# Substitutions in a minibinder against a Ferrimonas ACT domain-containing protein

The binder covered a patch of β-strands and an adjoining loop on the target, an ACT domain-containing protein from Ferrimonas. This surface set hydrophobic side chains beside acidic, polar and basic ones. Nothing was measured: all structures and effects described here came from computational prediction.

Target sequence, possibly one domain of the protein: MDTTFLIAIDGPDKPGILNELSSTISQHNGHWLTSKSNNLDGHFFALIRVSVEQSAFEPLQQQLLALDQLNVQIHQSPLGQQGDHSYHWNIESDDHPSLIQDITTIITNHGANIDSFNNHRIAIPDSGLTAFTGDLLISGAASLDRHQIQQELENIHGQIVIRAV

Starting binder, 73 residues: SPSLRAQMERALNANEESRSPLVAALRLAYKAIMKGNERQAEAVRRYLLDKLGIEATPEDDDVLVEFYLEVRR

The two are predicted to dock like this:
Amino acid sequence: MDTTFLIAIDGPDKPGILNELSSTISQHNGHWLTSKSNNLDGHFFALIRVSVEQSAFEPLQQQLLALDQLNVQIHQSPLGQQGDHSYHWNIESDDHPSLIQDITTIITNHGANIDSFNNHRIAIPDSGLTAFTGDLLISGAASLDRHQIQQELENIHGQIVIRAV
Amino acid sequence: SPSLRAQMERALNANEESRSPLVAALRLAYKAIMKGNERQAEAVRRYLLDKLGIEATPEDDDVLVEFYLEVRR
Repeated sequence: MDTTFLIAIDGPDKPGILNELSSTISQHNGHWLTSKSNNLDGHFFALIRVSVEQSAFEPLQQQLLALDQLNVQIHQSPLGQQGDHSYHWNIESDDHPSLIQDITTIITNHGANIDSFNNHRIAIPDSGLTAFTGDLLISGAASLDRHQIQQELENIHGQIVIRAV
Repeated sequence: SPSLRAQMERALNANEESRSPLVAALRLAYKAIMKGNERQAEAVRRYLLDKLGIEATPEDDDVLVEFYLEVRR
């Protein structure tokens, strides 16, 4: 009987982290099902869904937790599911302190989940120039009104431009 | 050396780390150029070179504007 679990992992980014993880999982005849990984400011982060025979779970867990310079957390039970409908936008704006809150408030008010939000802001030295760009993925029920959400996002101040992907 | 458009296309399509900073910088170039603010336009062209390795001169300003409008669509 197989068990499925989620690995949450972070640490200093270095070449070969994903290979080390996949090799460890393979040594226990586990299967890497899906994953999301990224790095930021020299730090590695990943979420990995794995399945393994129930008898191999504890040995695999111990070996994962012993990996050098990596923080590993293991979650055995799936929490709730996201909705079946998803929408994707590219967002460009002048930057301002409330921008992230304005965006996330709109999404939350529509009852949607933010599945991914990658964003970047720049400030050019000695110029006063600032900009924001973001890549937003949401999900929710079939009743989500993507056009209403986009209109509300476009009404945030900062000369915002929204493009559906 | 590749043309400015080719350099920007490469950065736009390479990965998320290159795409977001490029689009942000192009927005600022667009605003500075459309306002006729050469000091700001130069600051953005310097940023493009220093941070993104994208070489742009004042003669390239129309290309920066056109490319941004294409990406923004």

At the start, binder helices 2 and 3 lay against the target's hydrophobic Ile122, Ile124 and Leu129, while helices 2 and 4 met target Glu92, Asp94, Gln159 and Val161. Each trial modified the template, meaning the best design up to that point.

## Trial 1: R19W, A24E, Y68F

Binder Arg19 sat near the like charge of target Arg163, Ala24 rested on target Ile122, and Tyr68 hydrogen-bonded to target Glu92. The substitutions sharply reduced predicted affinity and were dropped. The variant could not be placed reliably, so its contacts offered no way to apportion the loss.

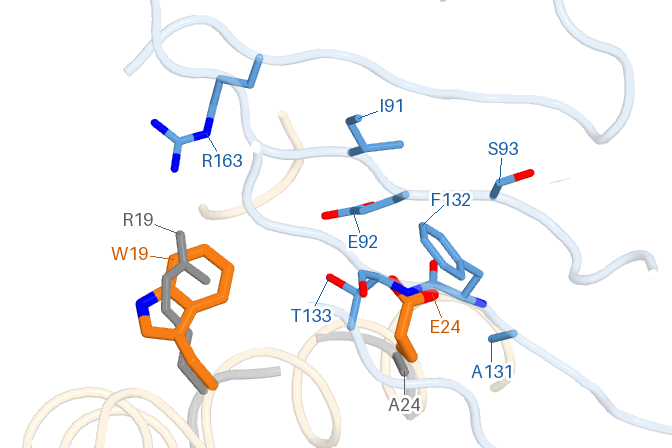
A24E and R19W overlaid on the template pose near target Glu92, Thr133 and Arg163, with old side chains gray, new ones orange and target residues blue. In every panel, a dashed line is a polar contact in that particular model; the text goes by what most predictions agree on, which may be fewer bonds.

## Trial 2: A24R, A25G, A43G

Binder Ala24 lay against target Ile122, which Ala25 only grazed, and Ala43 brushed target Ile124 and Ser127. The variant was expected to bind far less avidly than the template and was discarded. No dependable pose emerged. Arginine may have crowded the interface, and the glycines may have loosened their helices.

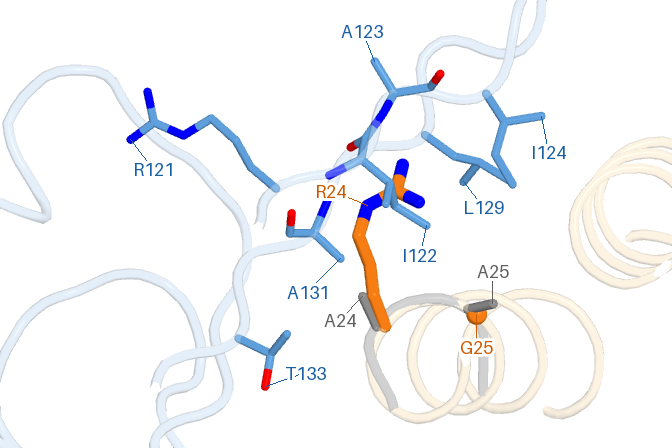
A24R and A25G overlaid on the template pose near target Ile122 and Ile124.

## Trial 3: V44S, Y47F, R73H

In binder helix 3, Val44 contacted target Ile124 and Tyr47 covered target Ile122 and Ile124. The backbone of binder Arg73 hydrogen-bonded to target Arg163. In the prediction, the changes appeared to compromise binding, and the template stood. The pose was uncertain, but a small polar serine plausibly suited the hydrophobic patch less than valine did.

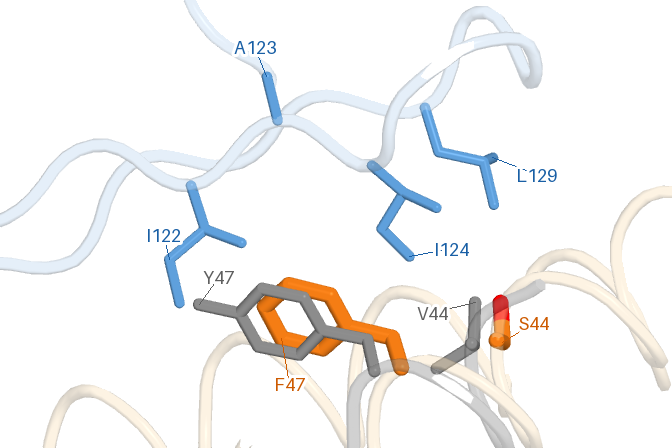
Y47F and V44S beside target Ile122, Ile124 and Leu129.

## Trial 4: L28A

Binder Leu28, in helix 2, nestled among target Ile122, Ile124, Leu129, Thr130 and Ala131. The predicted outcome was little change in affinity, and leucine stayed. Alanine reached only target Leu129. The binder shifted away from target His120, and its Ser20 gained hydrogen bonds to target Glu92 and Thr133, perhaps offsetting the lost packing.

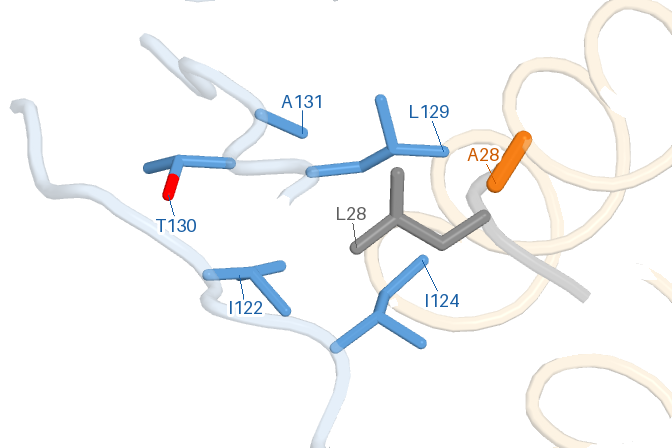
L28A among target Ile122, Ile124 and Leu129.

## Trial 5: R72K

Binder Arg72, in helix 4, leaned on target Val161. Computed binding after R72K was about the same, so arginine remained. Lysine kept the contact, probably because both side chains offer a long aliphatic stem.

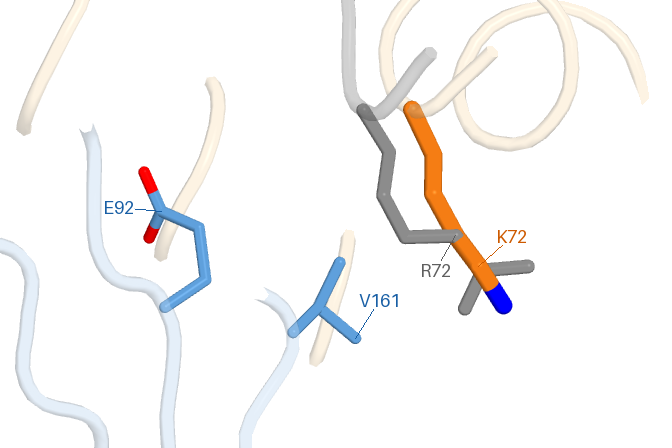
R72K beside target Glu92 and Val161.

## Trial 6: R19E, A24G, Q40N

Binder Arg19 lay near target Arg163, Ala24 met target Ile122, and Gln40 touched target Leu129. The substitutions greatly reduced modelled affinity and were not kept. No reliable pose was found. Any relief of charge repulsion was presumably outweighed, possibly by shortening two packing side chains.

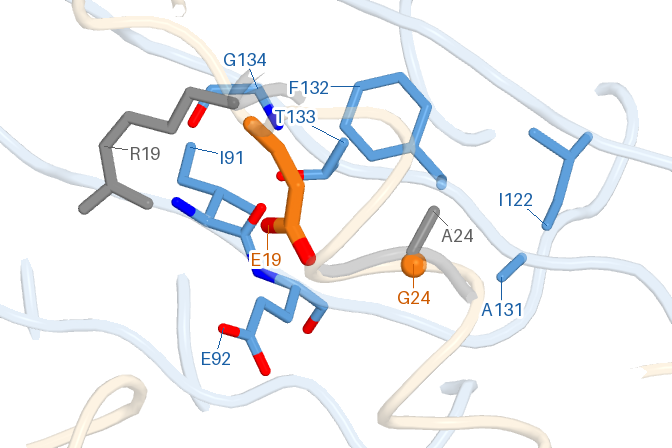
R19E and A24G overlaid on the template pose near target Glu92, Ile122 and Thr133.

## Trial 7: R73Y

The binder's terminal Arg73 hydrogen-bonded through its backbone to target Arg163. The variant was expected to bind about as avidly as the template, which was retained. Tyrosine only skimmed that target arginine, suggesting that the original bond contributed little.

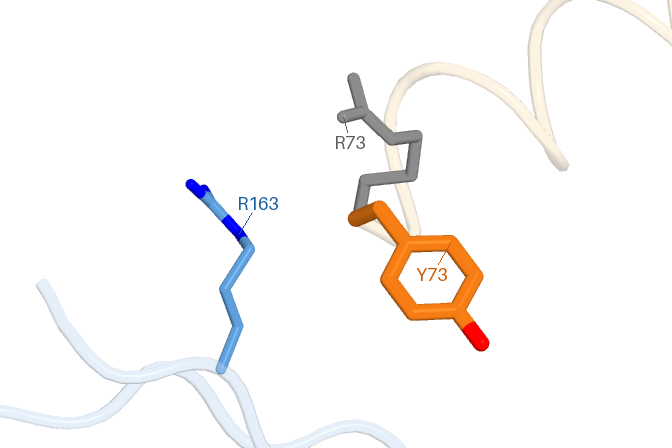
R73Y beside target Arg163.

## Trial 8: E17T

Binder Glu17, in helix 2, made glancing contact with target Asn39. In the prediction, E17T appeared neutral and was set aside. Threonine made no consistent target contact, as might be expected of a peripheral position.

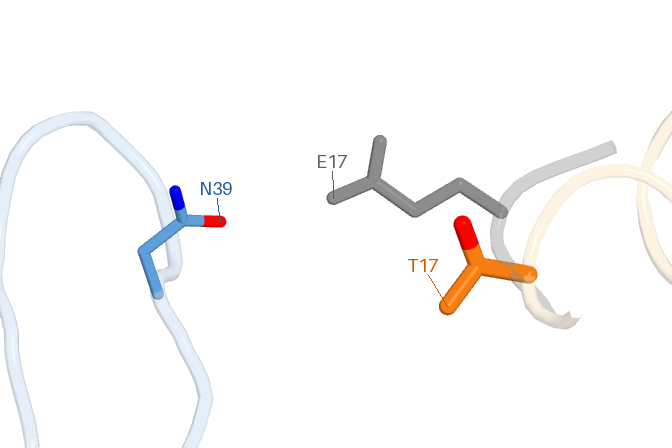
E17T near target Asn39.

## Trial 9: A24G, L28A, R73M

Binder Ala24 and Leu28 sat on the hydrophobic patch around target Ile122, and Arg73 bonded to target Arg163. The predicted outcome was a large loss of affinity, leaving the template unchanged. The variant had no trustworthy pose. Since L28A and another replacement of Arg73 had each been tolerated, suspicion fell on glycine, which removes a methyl group and tends to weaken helices. A combined effect remained possible.

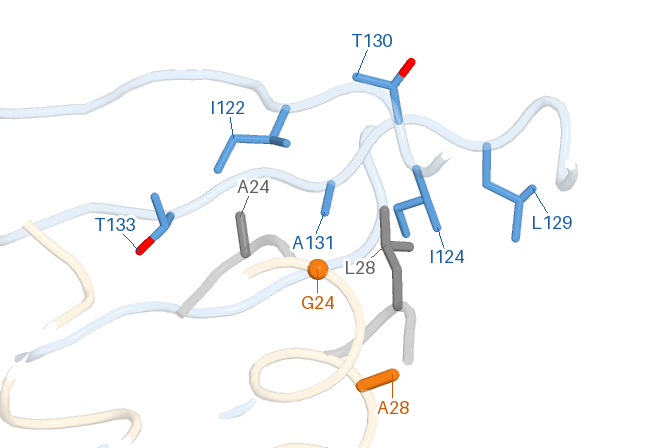
L28A and A24G beside target Ile122, Leu129 and Ala131.

## Trial 10: L28Y

Binder Leu28 contacted target Ile122, Ile124 and Leu129 through Ala131. Modelled binding after L28Y was essentially the same, and leucine was kept. Tyrosine held these contacts except Ile122, and hydrogen-bonded to target Asp94 and the Thr130 backbone. Lost contacts with target His120 and the Ser93 backbone may have cancelled those gains.

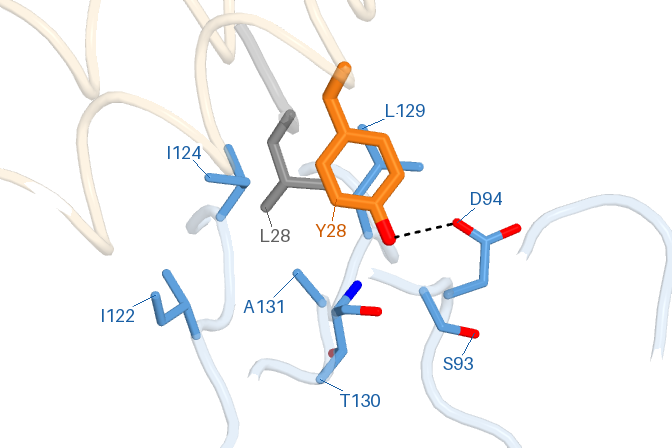
L28Y among target Asp94, Ile124, Leu129 and Thr130.

## Trial 11: A24E

The methyl group of binder Ala24 sat against target Ile122. The A24E substitution alone sharply reduced predicted affinity and was rejected. No pose was reliable, but a longer, charged side chain probably could not fit this close hydrophobic contact. This substitution could have sufficed for the loss in trial 1.

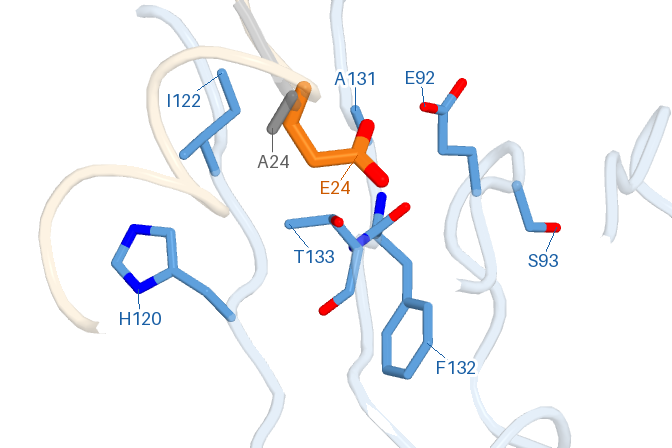
A24E overlaid on the template pose near target Glu92, Ile122 and Ala131.

## Trial 12: K31A

Binder Lys31, in helix 2, formed a salt bridge with target Asp94 and a hydrogen bond with target Gln159. The variant was expected to bind less avidly than the template, so lysine stayed. Its placement was uncertain, but alanine's side chain can make neither interaction, which likely explained the loss.

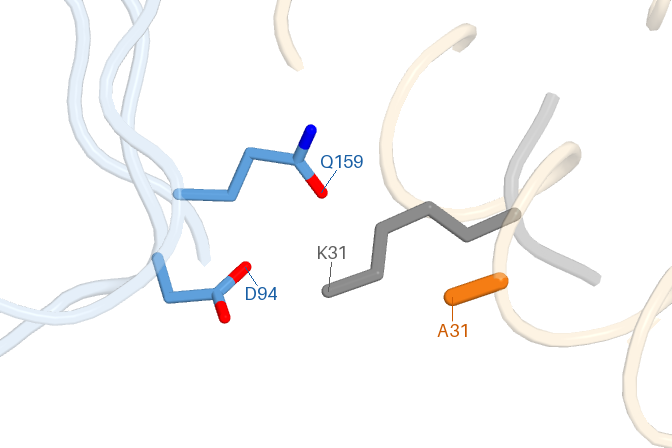
K31A beside target Asp94 and Gln159.

## Trial 13: E17D

Binder Glu17 scarcely reached target Asn39. As modelled, E17D appeared neutral and was not adopted. Aspartate, like threonine, found no lasting target contact, suggesting that neither charge nor length mattered much here.

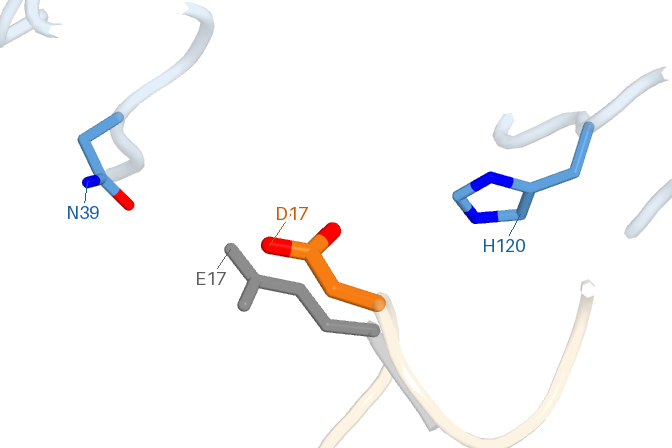
E17D near target Asn39 and His120.

## Trial 14: R19K, A24K, R27H

Binder Arg19 neighboured target Arg163, and Ala24 touched target Ile122. Binder Arg27 lay across target Glu92 and Ser93, formed a salt bridge with target Asp94, and hydrogen-bonded to the target backbone at Ser93, Gly158 and Gln159. The predicted outcome was a large loss of affinity, and the set was dropped. No credible pose resulted. Lysine in place of the small Ala24 was a plausible cause, though not an isolated one.

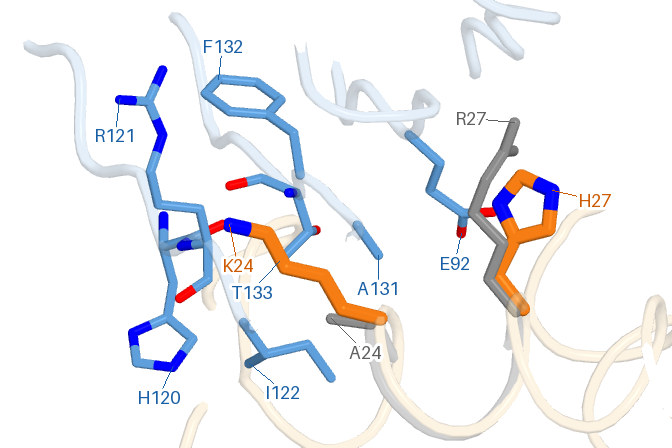
R27H and A24K overlaid on the template pose near target Glu92, Ile122 and Thr133.

## Trial 15: P21I

Binder Pro21, in helix 2, rested on target His120. Predicted binding after P21I was stronger, and this variant became the template. Isoleucine made no persistent target contact, and binder Arg27 lost its bond to the target Ser93 backbone, so contacts did not explain the gain. Removing a proline may have steadied the helix.

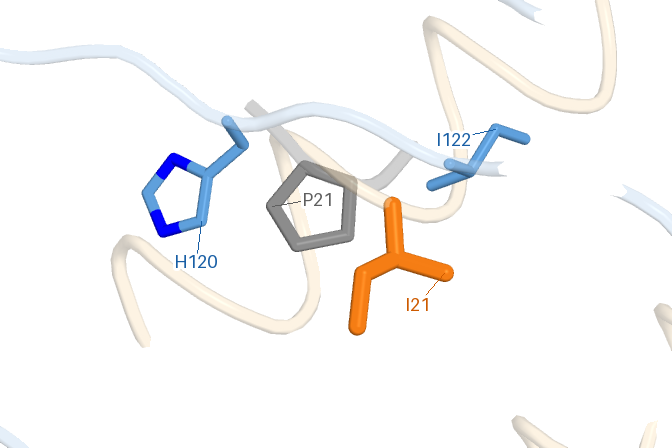
P21I near target His120 and Ile122.

## Trial 16: A6D, R27I, A43G

Binder Ala6, in helix 1, had no stable target contact, and Ala43 grazed target Ile124 and Ser127. Binder Arg27 still covered target Glu92 and Ser93, paired with Asp94, and bonded to the Gly158 and Gln159 backbones. In the prediction, the substitutions appeared to boost binding greatly, and all three entered the template.

Binder Ile27 packed against target Glu92, Ser93, Asp94 and Val161, while binder Asp6 and Gly43 made little or no contact. The pose shifted: binder Glu16 gained a salt bridge with target Arg163, binder Arg19 packed against that same arginine, and binder Ser20 hydrogen-bonded to target Glu92. In exchange, binder Leu28 left target Ile122, Val44 left target Ile124, and Lys31 lost its hydrogen bond to target Gln159. The compact isoleucine may have let helix 2 settle differently on the strands, but no variant separated its effect from the others.

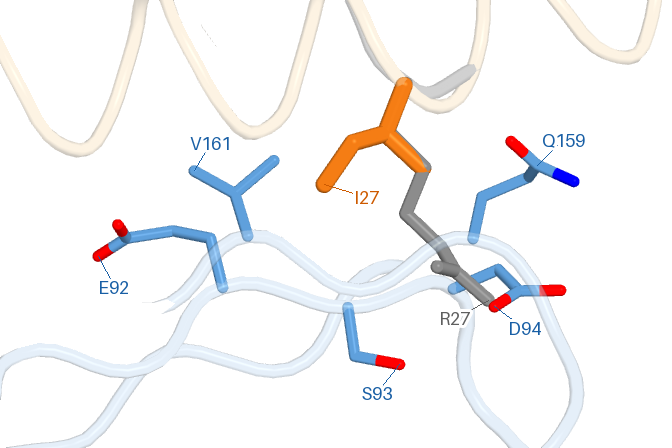
R27I near target Glu92, Ser93, Asp94 and Val161, with the previous binder overlaid on the new pose.

## Trial 17: R39E

In the template, binder Arg39 of helix 3 hydrogen-bonded to the backbone of target Asp126. The R39E substitution was roughly neutral for predicted affinity and was not carried forward. Glutamate held no regular target contact, implying that this bond to the loop was dispensable.

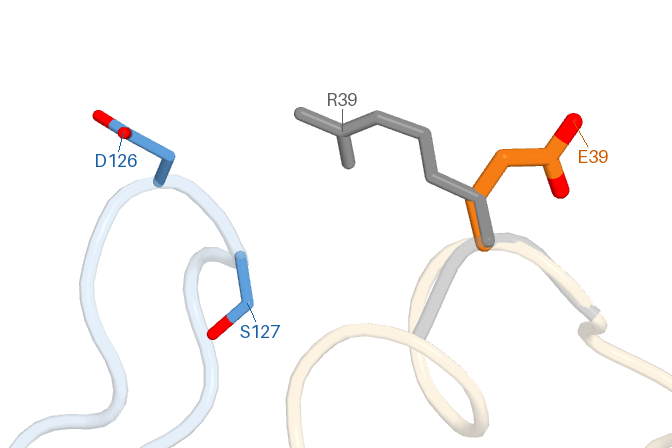
R39E near target Asp126 and Ser127.

## Trial 18: R72K

Binder Arg72 now hydrogen-bonded to target Gln159 as well as touching Val161. The variant was expected to bind about as avidly as the template, so arginine stayed. Lysine kept the packing and bonded to the backbone of target Ile160 instead, apparently an even trade.

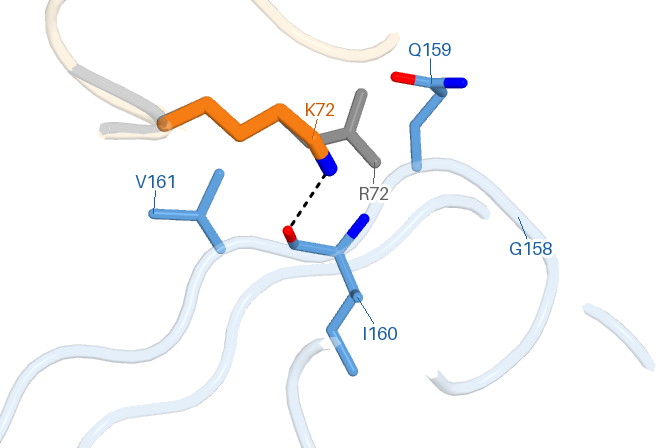
R72K beside target Gln159, Ile160 and Val161.

## The final design

The best design carried A6D, P21I, R27I and A43G. It was predicted to bind far better than the starting binder, with a confidently modelled interface.

Final sequence: SPSLRDQMERALNANEESRSILVAALILAYKAIMKGNERQAEGVRRYLLDKLGIEATPEDDDVLVEFYLEVRR

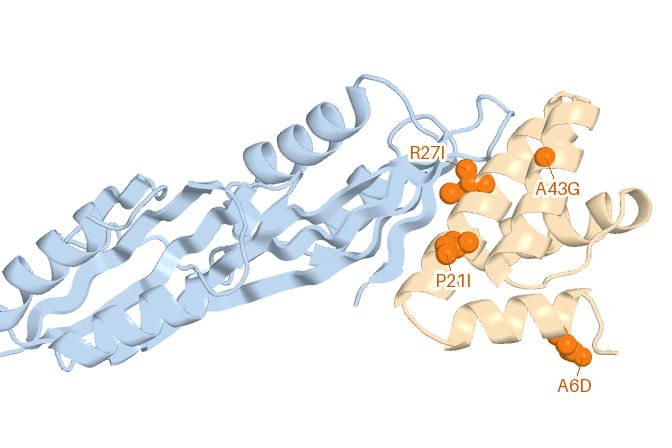
The final complex, with the target pale blue, the binder pale orange and the side chains that differ from the start as orange spheres.

## What this target wants from a binder

The predictions favored an interface carried by binder helix 2, with alanine at position 24 against target Ile122 and lysine at 31 paired with target Asp94. They preferred isoleucine to proline at 21. The best design also placed a compact hydrophobic isoleucine at 27 over target Glu92 and Val161, though this was tested only alongside A6D and A43G. Binder Glu16 and Ser20 supplied polar partners for target Arg163 and Glu92.

Around that core, binder Leu28, Gln40 and Tyr47 covered the target's hydrophobic patch, and binder Tyr30, Tyr68 and Arg72 met target Gln159. Binder positions 17, 28, 39, 72 and 73 tolerated the single substitutions tried, without predicted gain.

The predictions argued against trimming Lys31 to alanine and, less certainly, against altering Val44 and Tyr47 together. Above all they disfavored replacing Ala24: every variant with a long charged residue or glycine there fared far worse, although only glutamate was tested alone.